The target is a DUF488 domain-containing protein from Clostridium: MDRRVIYTIGHSNYSLETLNEMIKKYNIDVIVDVRGTPYSKYNIQYNLNVIRENLKQFGLSYIYMGKEFGAQREKREYYINEGYADFKKVVKDDKFKKGIERLKDGCDKGYTICLLGAKQNPIECHRFALVALALEKEGFEVKNIVHSGEIKSNYELEEELIDRYFDRNDINFYSILEGEKSREEYLNESIEKMNREIGFRLEKLKEKGYKL

The starting design is a 75-residue minibinder with three helices: GLSEEEQKQMQVKMAARQLMAHAQKLVAAGKEEDEDMLKLMLAFMNEDKKDFKAELTPKERAELDALLEVYEKMN

Backbone model:
Amino acid sequence: MDRRVIYTIGHSNYSLETLNEMIKKYNIDVIVDVRGTPYSKYNIQYNLNVIRENLKQFGLSYIYMGKEFGAQREKREYYINEGYADFKKVVKDDKFKKGIERLKDGCDKGYTICLLGAKQNPIECHRFALVALALEKEGFEVKNIVHSGEIKSNYELEEELIDRYFDRNDINFYSILEGEKSREEYLNESIEKMNREIGFRLEKLKEKGYKL
Amino acid sequence: GLSEEEQKQMQVKMAARQLMAHAQKLVAAGKEEDEDMLKLMLAFMNEDKKDFKAELTPKERAELDALLEVYEKMN
Repeated sequence: MDRRVIYTIGHSNYSLETLNEMIKKYNIDVIVDVRGTPYSKYNIQYNLNVIRENLKQFGLSYIYMGKEFGAQREKREYYINEGYADFKKVVKDDKFKKGIERLKDGCDKGYTICLLGAKQNPIECHRFALVALALEKEGFEVKNIVHSGEIKSNYELEEELIDRYFDRNDINFYSILEGEKSREEYLNESIEKMNREIGFRLEKLKEKGYKL
Repeated sequence: GLSEEEQKQMQVKMAARQLMAHAQKLVAAGKEEDEDMLKLMLAFMNEDKKDFKAELTPKERAELDALLEVYEKMN
């Protein structure tokens, strides 16, 4: 049985030509935008009002799925008390689950799908910590296109994420007192730290005029 | 050429004008199918309104404020 394959990329400040060059070698034909706020002051070539036509020039189809896969939710229940959206709660949202089913259907119909986030580095973006990790649990093989244009697996990015927050090879007084952590424990704690750093802020919902 | 700071300021001004022009067209058309795009666009402009207003003329600031009132009514 072949696993469903899906790609991810961050548009960064790339020109559209550069973005296309990075993805065309993987035969991608559908861009699925997972940005909760699909606008930039500086990279206006990717703004929602123009991106579909801009990508059409390269033979790429565009689908906006930021309502499904963005980190923003409109209900307080999805937020941790400290005021950011909890990725563990967001993955349980019906819209998120319906988004997953739509991606499965697209893959089963033979489309080669690439998820589009904003930030270049996937371990600084919800496209990895929220969406890519959820897709892997749903049986997808996720291929993350990084700045070099090459692929990193979720496993490789998980290792980088853990190393961002922990020194697993440093045996010291505190590590001895707390006991050795498993890779899974390191990963879960790293995802929690990342979620705190990048999770959508409840305060930003208030600035957008939502009543909470 | 322009300094990096001057380039960023010009980009913000161009983005504000582009988004405001498109938002005004969507408001005038009044199509239900455009409401999701309009809401996302207005939310973005509202979030960064300080930066946008810094690069806009007084007339343009008034136009932005009018659009942000539309956004408030949508919520």

The binder's first two helices meet a target loop running from Thr37 to Tyr42, along with the target's Leu48, Asn49 and Tyr64. Its second and third helices also reach a charged stretch near the target's C-terminus that includes Lys204, Glu207 and Lys208. All structures and outcomes here are computed predictions, not measurements. Each mutant carries one binder edit and is compared with the working design, the best so far.

Problem: Is predicted binding better after Gln11→Met, or not?

Solution: It is far worse, so Gln11 stays. This first-helix glutamine rests against the target's Tyr42, and with methionine there is no reliable model of the complex. The side chains are similar in length, which suggests that the polar amide matters, though the contacts do not show why.

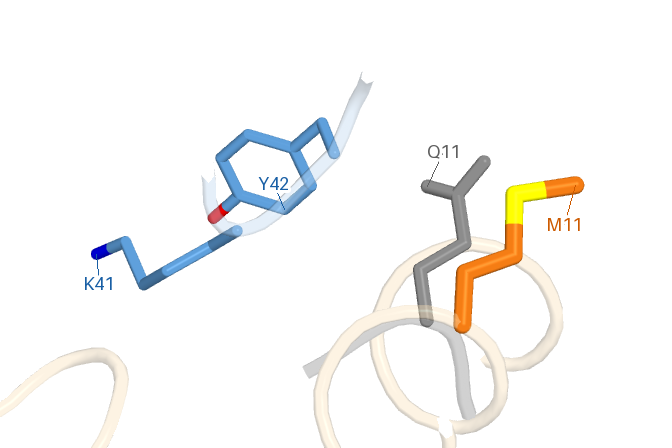
Gln11→Met is laid onto the earlier pose near target Lys41 and Tyr42, with the old side chain gray, the new one orange and target residues blue. In every panel, a dashed line is a polar contact in that particular model; the text follows the consensus of the predictions, so the two can differ.

Problem: Does Tyr71→His hurt predicted binding?

Solution: No, it helps, and His71 joins the working design. From the third helix, either ring hydrogen-bonds to the backbone of target Lys208. New contacts appear elsewhere: binder Ala43 meets target Tyr210, binder Asn46 meets target Lys208, and binder Glu47 forms a backbone-to-backbone hydrogen bond with target Glu207. The smaller ring may let this stretch settle against the second helix.

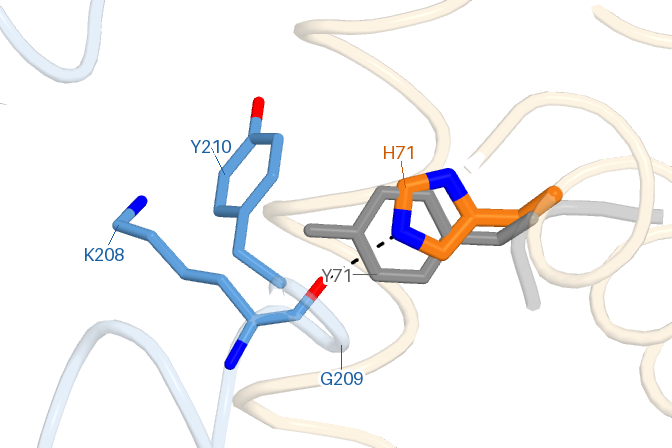
Tyr71→His is shown with target Lys208, Gly209 and Tyr210.

Problem: Will His71→Leu let the binder engage the target more strongly?

Solution: No, it is predicted to bind about as strongly, and His71 stays. Leucine gives up the hydrogen bond and only grazes target Lys208 and Gly209, while binder Met37 and Met41 lose touch with target Asn49. In possible compensation, binder Lys39 settles against target Tyr210, and binder Asn75 hydrogen-bonds to the backbone of target Gly209.

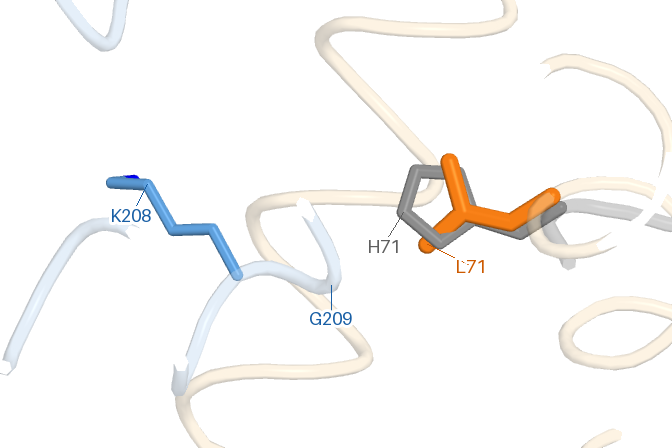
His71→Leu is shown with target Lys208 and Gly209.

Problem: How does predicted binding shift, if at all, with Lys39→Thr?

Solution: It shifts sharply downward, so Lys39 is kept. This second-helix lysine only brushes target Tyr210, yet the mutant cannot be placed with confidence. So light a contact does not explain the loss, though threonine's branched side chain is generally less suited to a helix.

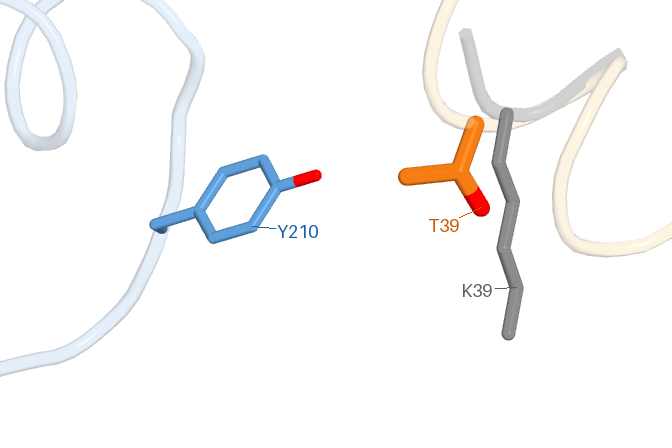
Lys39→Thr is shown beside target Tyr210.

Problem: Suppose Glu47→Arg is introduced. What happens to binding?

Solution: Predicted binding decreases greatly, and the edit is dropped. Glu47, in the second helix, forms salt bridges with target Lys204 and Lys208 and a backbone hydrogen bond with target Glu207, despite that residue's like charge. Arginine yields no dependable bound structure, probably because it brings a positive charge to two lysines.

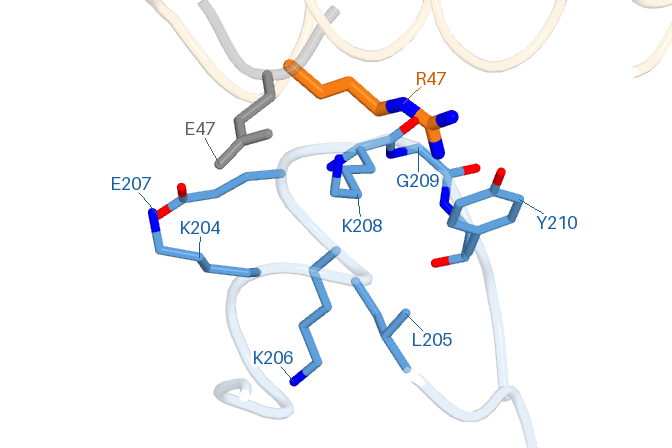
Glu47→Arg is laid onto the earlier pose beside target residues Lys204 through Tyr210.

Problem: How would binding shift if the binder took on Phe44→Leu?

Solution: It would be expected to weaken severely, so Phe44 stays. Its ring extends from the second helix to lie against target Thr37, Tyr39, Ser40 and Lys41. The mutant has no convincing docked position. Leucine is also hydrophobic, but presumably lacks the broad, flat face needed to cover this loop.

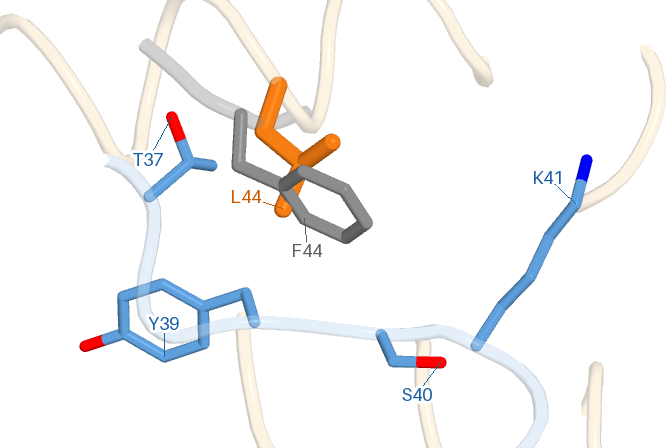
Phe44→Leu is shown with target Thr37, Tyr39, Ser40 and Lys41.

Problem: Is predicted binding better after Leu40→Phe, or not?

Solution: It is much worse, and Leu40 remains. One helical turn from Phe44, this leucine nestles against target Pro38 and Tyr64. With phenylalanine the binder's placement becomes uncertain, suggesting that a larger, rigid ring does not fit here.

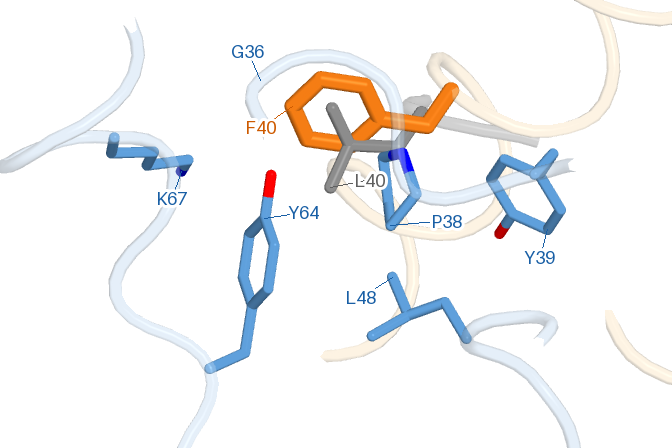
Leu40→Phe is shown among target residues including Pro38, Tyr39, Leu48 and Tyr64.

Problem: Does Ala43→Gly hurt predicted binding?

Solution: No, it helps, and Gly43 is carried forward with His71. Alanine presses on target Lys208 and Tyr210, whereas glycine only skims them and Glu207. Target Tyr210 now gains a backbone hydrogen bond with binder Lys39 and contact with binder His71, although binder Met37 loses touch with target Asn49. Glycine usually costs helix stability, but removing the methyl group may give the target room to lie closer to the second helix.

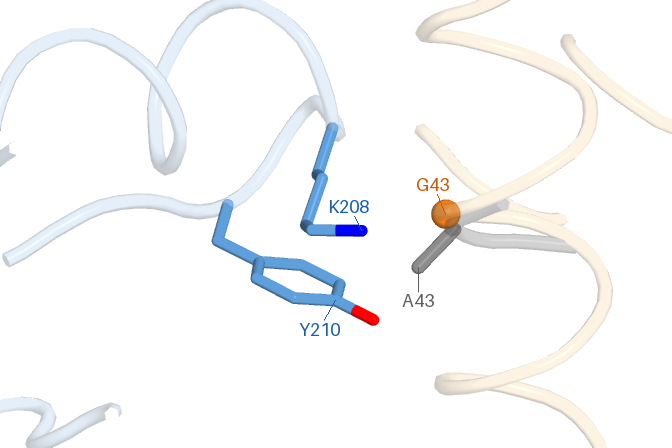
Ala43→Gly is shown with target Lys208 and Tyr210.

Problem: Will His71→Met let the binder engage the target more strongly?

Solution: No, it is predicted to bind less strongly, so His71 stays. Histidine bonds to the backbone of target Lys208 and leans on Tyr210, while methionine scarcely reaches Lys208 and Gly209. Binder Lys39 also loses its hydrogen bond to target Tyr210, and binder Asn46 and Glu47 lose some packing. A long, flexible side chain may support this arrangement less well than a compact ring.

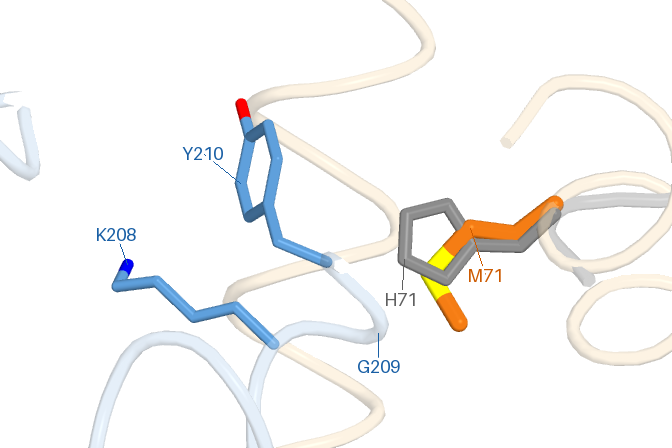
His71→Met is shown with target Lys208, Gly209 and Tyr210.

Problem: How does predicted binding shift, if at all, with His71→Trp?

Solution: It falls steeply, and His71 is again retained. Tryptophan lies against target Lys208 and Gly209 but lacks histidine's hydrogen bond. The backbone bonds from binder Lys39 and Glu47 to the target disappear too, as does binder Asn46's contact with target Lys208. The bulky ring may push this stretch out of position, which would fit tyrosine also trailing histidine.

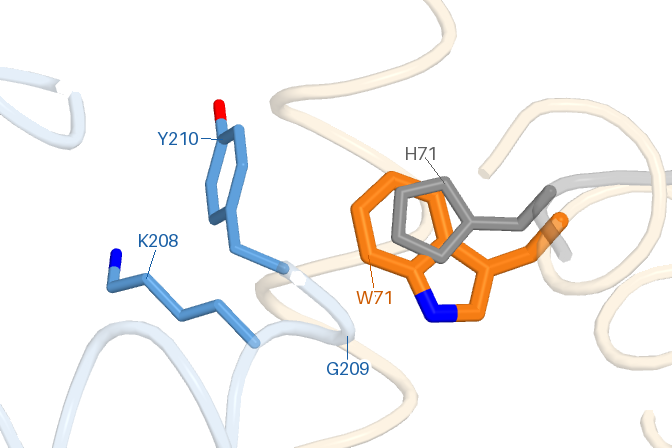
His71→Trp is shown with target Lys208, Gly209 and Tyr210.

Problem: Suppose Gln18→Leu is introduced. What happens to binding?

Solution: Predicted binding decreases sharply, so Gln18 stays. This first-helix glutamine makes only glancing contact with target Ile44, Asn47, Asn49 and Val50, yet leucine leaves no trustworthy model of the complex. A polar group may suit the two asparagines, but these faint contacts do not account for the size of the drop.

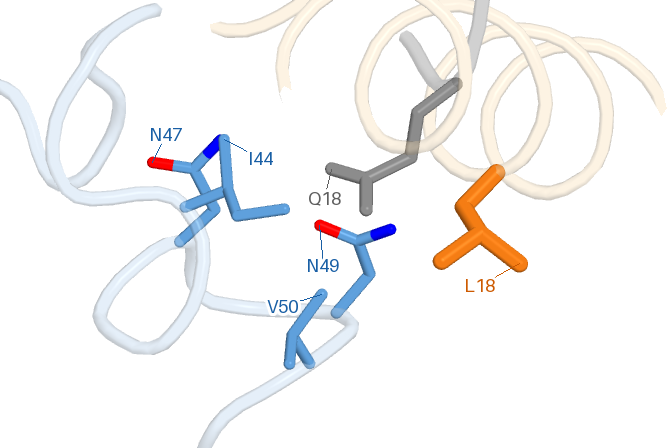
Gln18→Leu is shown with target Ile44, Asn47, Asn49 and Val50.

Problem: How would binding shift if the binder took on Met37→Glu?

Solution: It would be expected to strengthen greatly, and Glu37 joins Gly43 and His71 in the working design. Methionine at this second-helix position rests on target Leu48. Glutamate keeps that contact and adds a salt bridge with target Arg52. The gain likely comes from pairing opposite charges while enough carbon chain remains to touch the leucine.

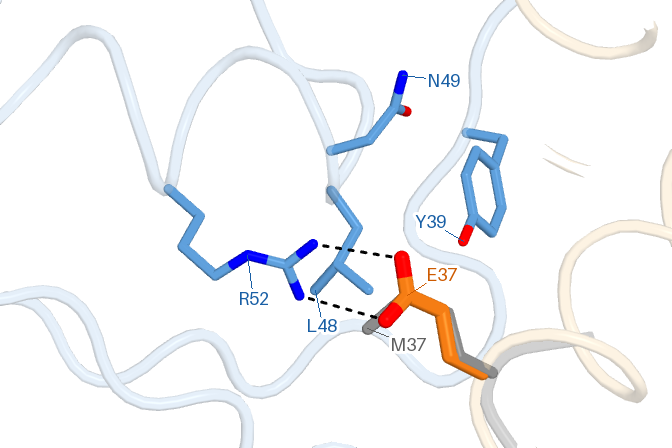
Met37→Glu is shown with target Tyr39, Leu48, Asn49 and Arg52.

Problem: Is predicted binding better after Asn46→Glu, or not?

Solution: It is essentially unchanged, and Asn46 stays. Both side chains reach from the second helix to target Lys208, but glutamate loses asparagine's hydrogen bond to the backbone of target Glu207. Either that bond contributes little, or a negative charge near the target's lysines makes up for it.

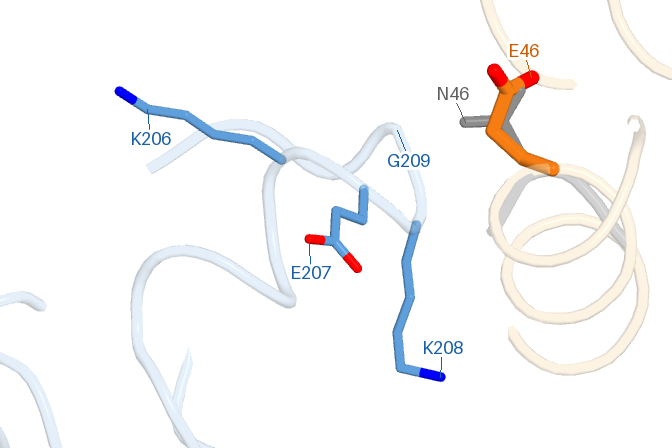
Asn46→Glu is shown with target Lys206, Glu207, Lys208 and Gly209.

Problem: Does Glu47→Ile hurt predicted binding?

Solution: Yes, it hurts badly, so Glu47 is kept. Isoleucine still touches target Lys204, Glu207 and Lys208, but both salt bridges and the backbone hydrogen bond are gone. Binder Lys39 also loses its salt bridge with target Glu74 and its bond to Tyr210, and binder Asp36 loses packing against target Lys67. A new contact between binder Asn75 and target Gly209 is not enough. Packing alone seems a poor substitute for charge here.

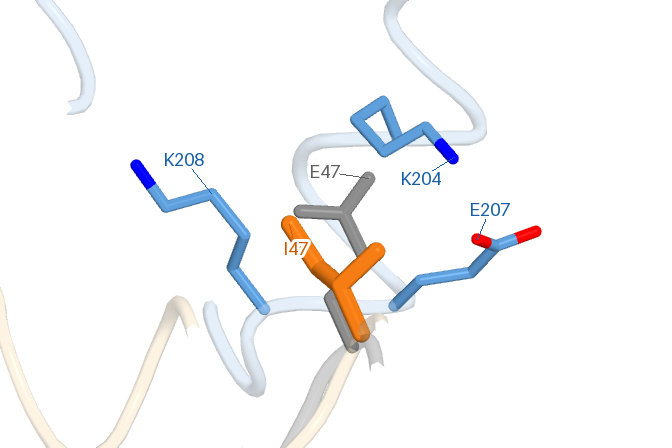
Glu47→Ile is shown with target Lys204, Glu207 and Lys208.

Problem: Will Phe52→His let the binder engage the target more strongly?

Solution: No, it is predicted to bind far less strongly, and Phe52 remains. This second-helix ring lies against target Lys41, whereas histidine makes no lasting target contact. Packing is also lost between binder Asp48 and target Lys41 and between binder Gln11 and target Tyr42, though binder Ala15 picks up target Ile44. The lysine's carbon chain probably prefers the larger, nonpolar ring.

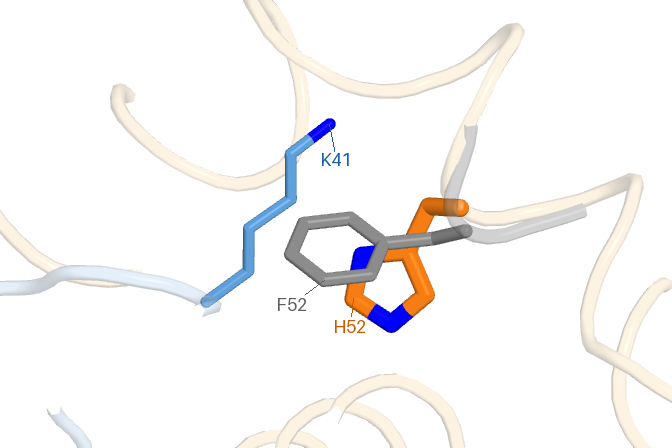
Phe52→His is shown beside target Lys41.

Problem: How does predicted binding shift, if at all, with Glu47→Asp?

Solution: It shifts far downward, so Glu47 stays. Aspartate keeps the charge but forms neither salt bridge nor the backbone bond, and it remains near the like-charged target Glu207. Binder Gln11, Ala15 and Lys39 lose interactions with target Tyr42, Lys41 and Glu74, respectively. Aspartate is one carbon shorter, so reach appears to matter as well as charge.

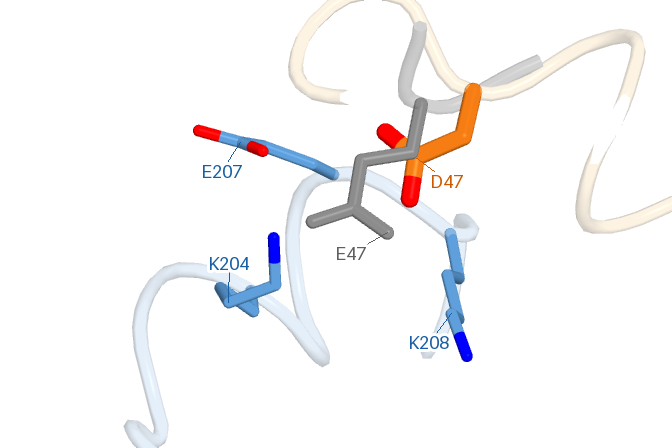
Glu47→Asp is shown with target Lys204, Glu207 and Lys208.

The best design overall combines Met37→Glu, Ala43→Gly and Tyr71→His. It has a confidently modelled interface and is predicted to bind far better than the start. Its sequence is: GLSEEEQKQMQVKMAARQLMAHAQKLVAAGKEEDEDELKLMLGFMNEDKKDFKAELTPKERAELDALLEVHEKMN

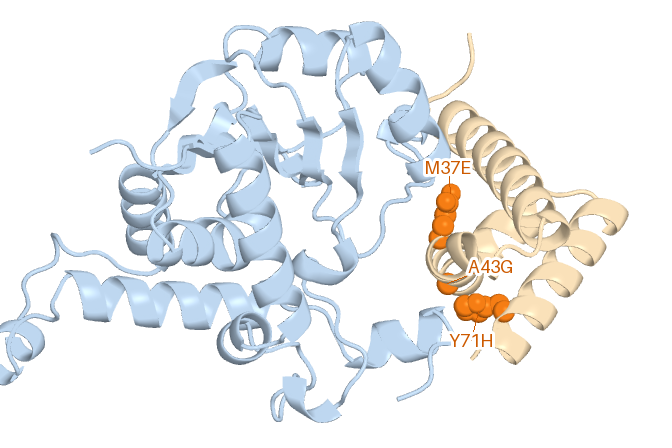
The final complex is shown with the target pale blue, the binder pale orange and the side chains that differ from the start as orange spheres.

Against this target, the predictions favor closely fitted nonpolar side chains along the Thr37 to Tyr42 loop: leucine at binder position 40 and phenylalanine at 44 and 52. They also favor acids long enough to reach the target's basic residues, with binder Glu37 pairing with Arg52 and binder Glu47 with Lys204 and Lys208. Binder Asp36, Asp48 and Asp51 add modelled salt bridges that no mutant tests. Near target Lys208 and Tyr210, the preferred binder residues are Lys39, a minimal Gly43 and a compact His71, while position 46 accepts asparagine or glutamate.

The predictions argue against reversing, removing or shortening the acid at binder position 47, putting a long or bulky residue at 71 or threonine at 39, and replacing the glutamines at 11 and 18 with hydrophobic residues. Even conservative-looking swaps at 40, 44 and 52 are predicted to be costly.